Side-chain choices in a minibinder for a DeoR family regulator

The target was a DeoR family transcriptional regulator from Paenibacillus, or possibly one domain of it.

Target sequence: MSLNDRQRQLLGMLESAGEVKVGGLKDHFGVTEMTIRRDLEKLEQAGYAKRTFGGAILASKDVAIGDRTGVMTDEKQAVGRAAASLVKENEAVFIDGGTTTLYVARYLKAEQNVTVVTNALNIAMELLERRITTVVTGGMALEATSTLVGPGTVEAIGKMAFDRVFLGATGLTAKHGFSNSNLYEAEIKRMAIAQATEVNVVLDHTKYGAKELFSFAALGEAHRIIADAQPDGELLQACRDQGVEIWVASHYV

The binder, a 67-residue minibinder with two helices joined by a loop, began as: SIYEAEIARVRRELSRARDRLRDAHEASTRAGGGDPAISRETARIDQEMIDLEAELKELERLLREAQ

This is the structural model for those sequences.
Amino acid sequence: MSLNDRQRQLLGMLESAGEVKVGGLKDHFGVTEMTIRRDLEKLEQAGYAKRTFGGAILASKDVAIGDRTGVMTDEKQAVGRAAASLVKENEAVFIDGGTTTLYVARYLKAEQNVTVVTNALNIAMELLERRITTVVTGGMALEATSTLVGPGTVEAIGKMAFDRVFLGATGLTAKHGFSNSNLYEAEIKRMAIAQATEVNVVLDHTKYGAKELFSFAALGEAHRIIADAQPDGELLQACRDQGVEIWVASHYV
Amino acid sequence: SIYEAEIARVRRELSRARDRLRDAHEASTRAGGGDPAISRETARIDQEMIDLEAELKELERLLREAQ
């Protein structure tokens, strides 16, 4: 993929500073914000950059931060508010780790008298700050995701019963269902599904059509998908055929 | 304090907005999805919740500063 002169200059700035901001770039180059955003999209497609809400960061420097909580924050917040609205008083709920599930936890309220079980340390800290009754599973900590996993974790979850679960996914297709790149996290999700009355998967539209190595659920095992956009084509039809509800959460009017 | 009373009010409004948001999404599902009027309703309720959360955050800040 070839870059024009402006895009090459922008890449040079990104390499030098590690990060660029849309506002500064539009002033520097004398172009519209939309033009800058298209340039950053092209740099991302070429593998040089990872887009952020306010600009972009260098891809090789940012591989670990590509899944940072700042990515698609408005969309994840809307998904989180919609998902949290399902939770009724006095329920037992499981929430796994992820940047979208973090917003489910963020919008729960202590006055709901909910008990949340989680294997995710960042989710647990969020819930404790909100004074929500929290049960943290045990297990071996995975540093990259701050989640607790392993046979003991699976066994502990297997002795519980949830009214609802809220799970993230890194891939979703009609044929392979929901998938994850980590076997140990996939095992946790499978057990949580087995112990749940209602299964909710929260994700953003970038997961539609993506496939990861470890399927943890067929599409029809979810009662509901809560996302920022409606799936289309085969995936939408498969959801309808299998009775999977789709909630499209949006903060735009 | 006056801030505590206002916080309680905003929390009640958030709770009602949360119920309305759930009800709107459930209505969308019963209608088969894709209804523009229901999509606009969920977006309006979501915006109301955004505004109420911002108000709550400011009131909580003011309460902390008053203590």

The site on the target combined helical residues, including Arg81, Ala82, Ser85, Tyr107 and Arg240, with a strand from Glu245 to Val248 and the loop residues Lys109 and Ala249. All complexes were modeled, so structures and outcomes alike were predictions rather than measurements. Each variant was made from and compared with the parent sequence, meaning the best design up to that point.

1. R18E reversed a charge on binder helix 1. Arg18 had no assignable partners, because the starting design could not be placed reliably on the target. The mutation was computed to be unfavorable. The variant's placement was also uncertain, so no contact could explain the result.

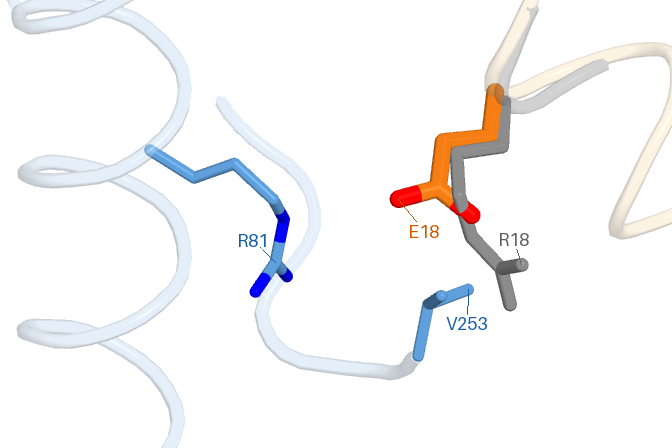
R18E near target Arg81 and Val253, with the old binder overlaid on the new pose, the old side chain gray, the new one orange and target residues blue. Dashes in these pictures mark polar contacts in a single prediction; the description keeps to bonds found in a majority of the models.

2. L21K put a charged side chain in place of hydrophobic Leu21 on helix 1, whose contacts were likewise unknown. The calculation disfavored it. No dependable pose emerged, although a need for nonpolar character here was one possible reading.

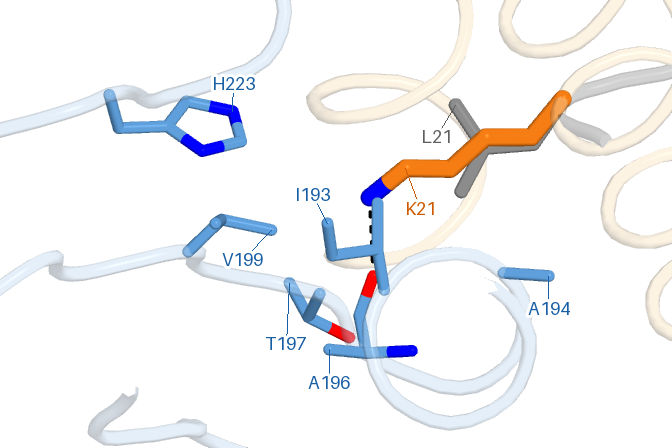
L21K near target Ile193, Val199 and His223, with the old binder overlaid on the new pose.

3. On helix 2, D46M exchanged an aspartate with no defined partner for a flexible, nonpolar methionine. This variant was disfavored, and its uncertain position on the target left the cause open.

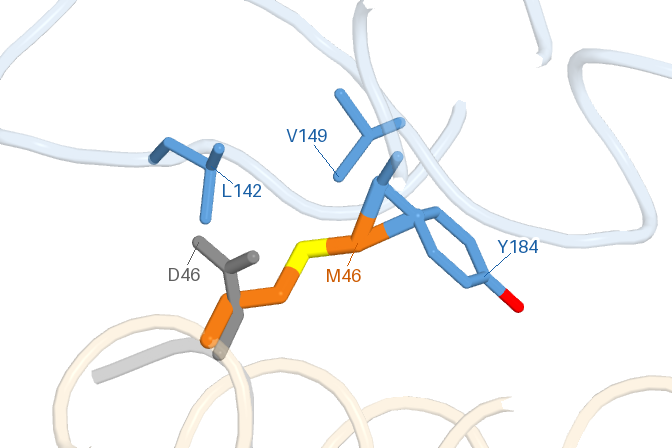
D46M near target Leu142, Val149 and Tyr184, with the old binder overlaid on the new pose.

4. R22K and H25M on helix 1 came together with E53M on helix 2, all at positions without established contacts. The combination was computed to be unfavorable, so the starting design remained the parent sequence. The binding mode stayed unresolved, and no single mutation could be blamed.

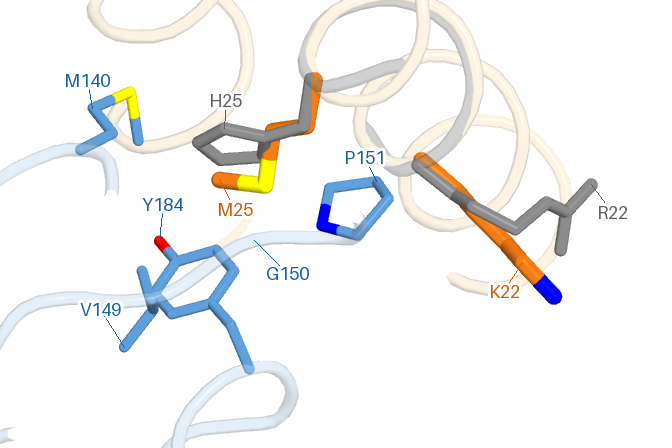
H25M and R22K near target Met140, Pro151 and Tyr184, with the old binder overlaid on the new pose.

5. R11N replaced Arg11 on helix 1, whose partners were undefined, with a short, neutral amide. The calculation favored this variant, and it became the parent sequence. The binder now had a credible pose, with Asn11 grazing target Lys109. Removing a positive charge near that lysine may have relieved repulsion.

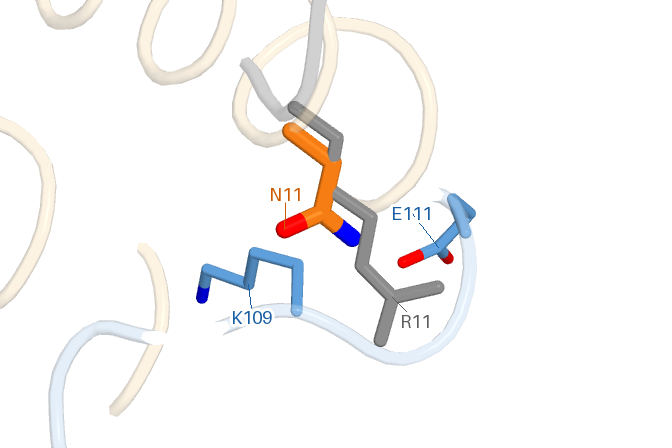
R11N with target Lys109 and Glu111.

6. T42I changed Thr42 on helix 2, which had no lasting contact with the target. The mutation was computed to be strongly favorable and was carried forward. Ile42 made no consistent contact either, so the contacts did not explain the gain. Isoleucine suits a helix better than threonine and might have steadied the binder itself.

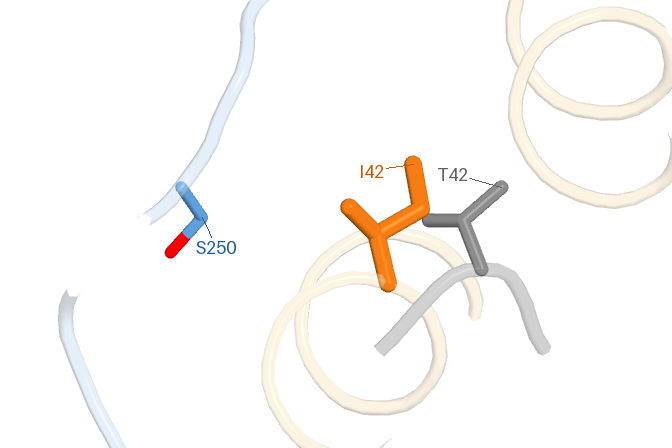
T42I with target Ser250.

7. L21W, R22L and E26V altered helix 1. Binder Leu21 had rested against target Arg81, while Arg22 had lain against target Ser85 and Trp247 and hydrogen-bonded to the Ser85 backbone. Binder Glu26 had only brushed Trp247. The set was strongly disfavored, and the binder could no longer be placed reliably. Crowding by tryptophan or loss of the arginine's hydrogen bond were plausible causes, but they could not be separated.

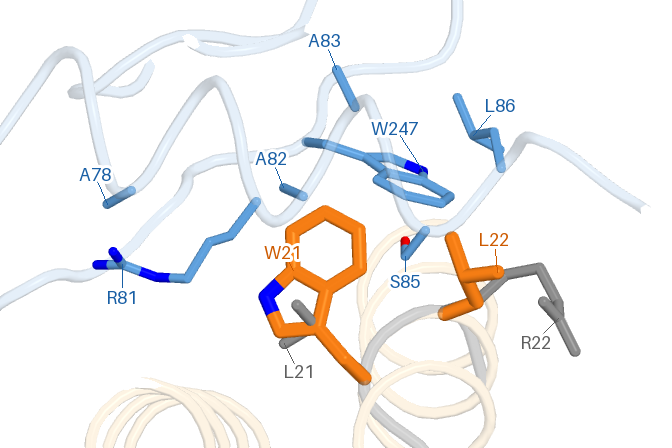
L21W and R22L near target Arg81, Ser85 and Trp247, with the variant overlaid on the earlier design's pose.

8. A43L, Q47S and E58G all fell on helix 2. Ala43 had skimmed target Val253, whereas Gln47 and Glu58 had no regular partners on the target. Together the mutations were computed to be unfavorable. Leu43 just reached target His251, and the other two positions stayed unengaged. These contacts explained little, though a glycine within the helix may have loosened it.

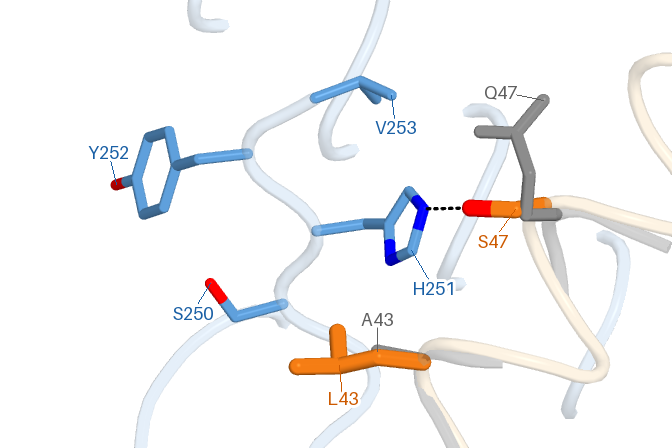
A43L and Q47S with target Ser250, His251, Tyr252 and Val253.

9. L14Q and R18Q on helix 1 were combined with G34E in the loop. Leu14 had lightly touched target Lys109, Arg18 had leaned on target Ser85, and Gly34 had grazed target Gln230. The variant was favored by the calculation, and all three mutations entered the parent sequence. Binder Gln14 and Asn11 now hydrogen-bonded to Lys109, Gln18 kept the Ser85 contact and hydrogen-bonded to the backbone of target Tyr107, and Glu34 formed a salt bridge with target Arg240. Binder Glu53 traded its salt bridge with Lys109 for a hydrogen bond to Tyr107. Amides both donate and accept hydrogen bonds, which probably suited this polar patch, but the credit belonged to the group.

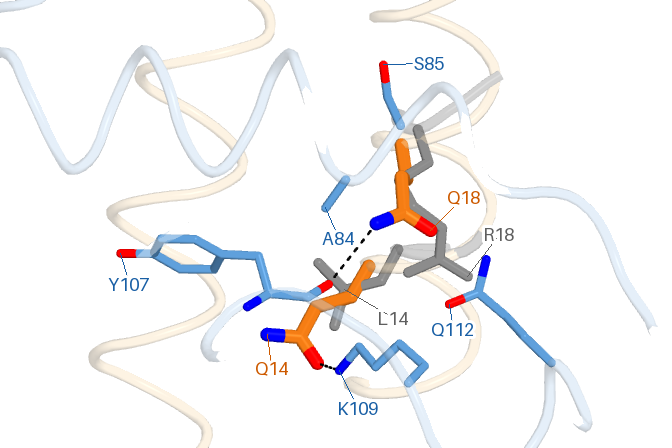
R18Q and L14Q with target Ser85, Tyr107 and Lys109.

10. Q18K returned a positive charge to the helix 1 position where glutamine had met target Ser85 and the Tyr107 backbone. The calculation disfavored the change. Lys18 still lay against Ser85 but lacked the backbone hydrogen bond, and binder Glu53 lost its bond to Tyr107. Added packing by binder Leu21 and Arg22 apparently did not compensate, suggesting that a neutral amide fitted this spot better.

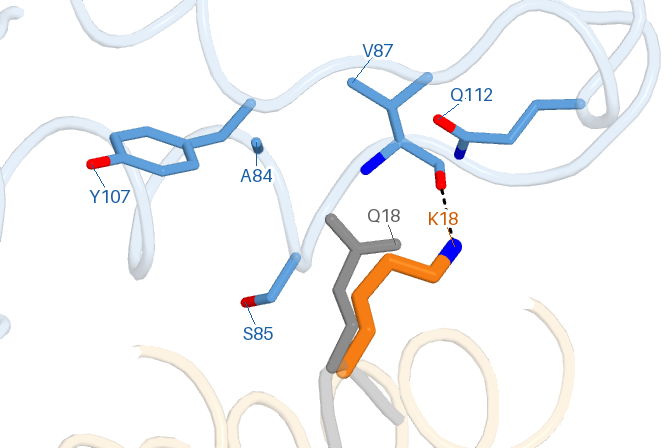
Q18K with target Ser85, Tyr107 and Gln112.

11. I42M put an unbranched side chain in place of Ile42 on helix 2, which by then made glancing contact with target Val248. It was computed to be unfavorable. Met42 brushed target Ser250 instead, and the salt bridge from binder Glu34 to target Arg240 disappeared. The cause was unclear, although compact isoleucine may have held the binder in a better geometry.

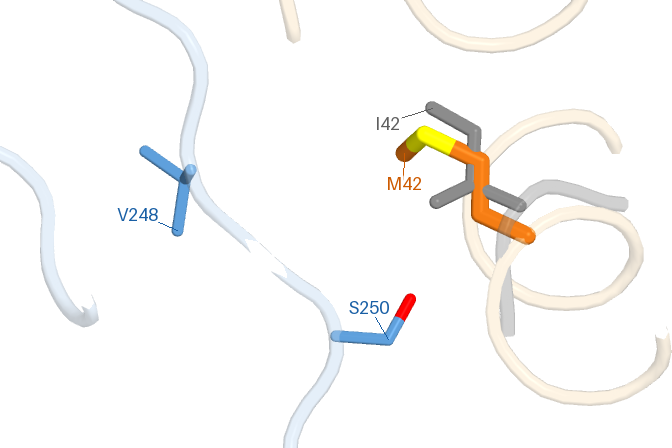
I42M with target Val248 and Ser250.

12. T29L changed Thr29, late in helix 1, which had sat against target Glu245 and hydrogen-bonded to target Trp247. This variant was disfavored. Leu29 touched both residues but had no hydroxyl for the hydrogen bond. Binder Arg22 gained contact with Trp247, while Glu53 lost its bond to target Tyr107. A small polar side chain seemed the better match for this strand.

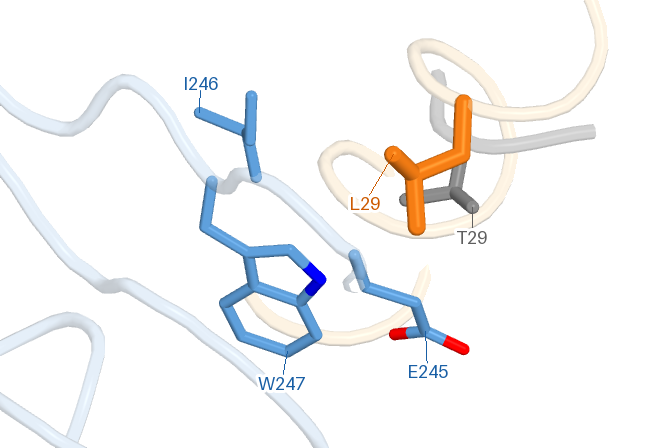
T29L with target Glu245, Ile246 and Trp247.

13. I42W introduced a large aromatic ring where Ile42 had only just reached target Val248. The calculation disfavored it by a wide margin. Trp42 pressed against target Ala249 and Ser250, binder Asp46 gained packing and a hydrogen bond with target His251, and binder Glu53 lost its bond to target Tyr107. The ring may have pushed helix 2 out of position despite these added contacts.

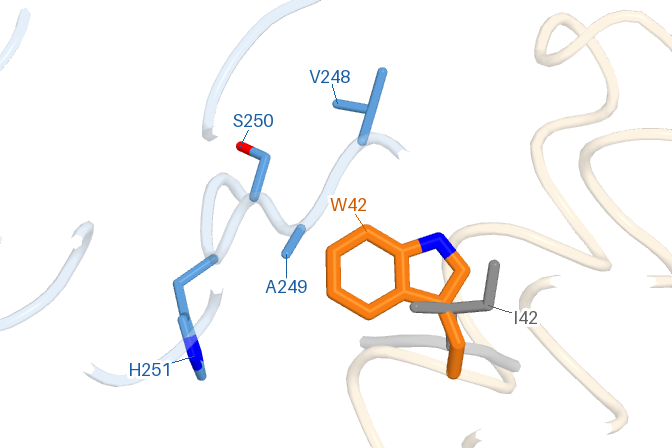
I42W with target Val248, Ala249, Ser250 and His251.

14. L21V shortened the helix 1 side chain that had rested on target Arg81. The mutation was computed to be unfavorable. Val21 left Arg81 and merely grazed target Ser85. Binder Arg22 gained contact with target Trp247 and the Gly32 backbone bonded to target Arg240, but Glu53 again lost its bond to target Tyr107. Leucine's length was probably needed to reach the nonpolar stem of Arg81.

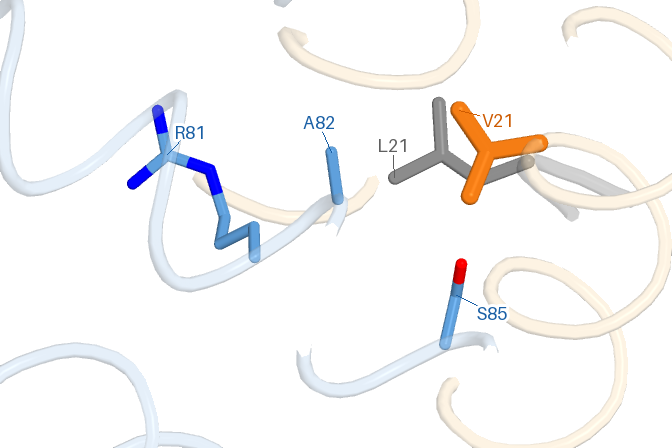
L21V with target Arg81, Ala82 and Ser85.

15. E34D kept the charge but removed a methylene from the loop residue paired with target Arg240. The change was computed to be roughly neutral, and the parent sequence was retained. Asp34 had no persistent target contact, which suggested that the salt bridge contributed little, as is common for exposed ion pairs.

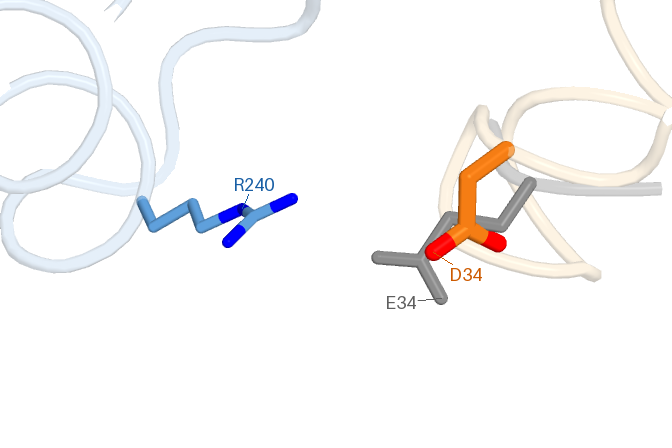
E34D with target Arg240.

The best design overall was variant 9, carrying R11N, L14Q, R18Q, G34E and T42I. It was computed to be far more favorable than the start, and its interface was predicted with confidence.

Final sequence: SIYEAEIARVNREQSRAQDRLRDAHEASTRAGGEDPAISREIARIDQEMIDLEAELKELERLLREAQ

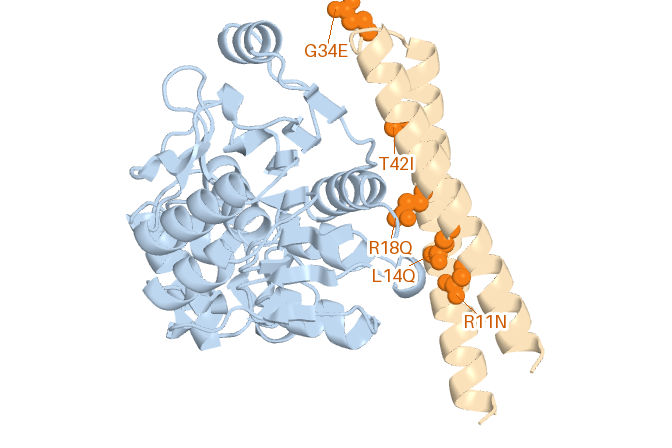
The whole final complex, with the target pale blue, the binder pale orange and side chains that differ from the start as orange spheres.

The predictions favored a binder whose helix 1 carried most of the interface. Neutral amides suited the polar end of the site, with Asn11 and Gln14 facing target Lys109 and Gln18 meeting target Ser85 and Tyr107, although Gln14 was never tested alone. Farther along, leucine was preferred at binder position 21, against target Arg81, and threonine at 29, bonded to target Trp247. Between them, Arg22 held target Ser85 and His25 covered target Ala82 and Trp247, but neither was varied in isolation.

On helix 2, binder Asp46 formed a salt bridge with target Arg81 while Met49 and Ile50 supplied nonpolar contact around it. Binder Glu53 hydrogen-bonded to target Tyr107, a link missing from several disfavored variants. Isoleucine was preferred at position 42 despite minimal contact, whereas loop position 34 accepted either acid. The predictions argued against a charge at binder position 18, lysine or valine at 21, leucine at 29, and methionine or especially tryptophan at 42.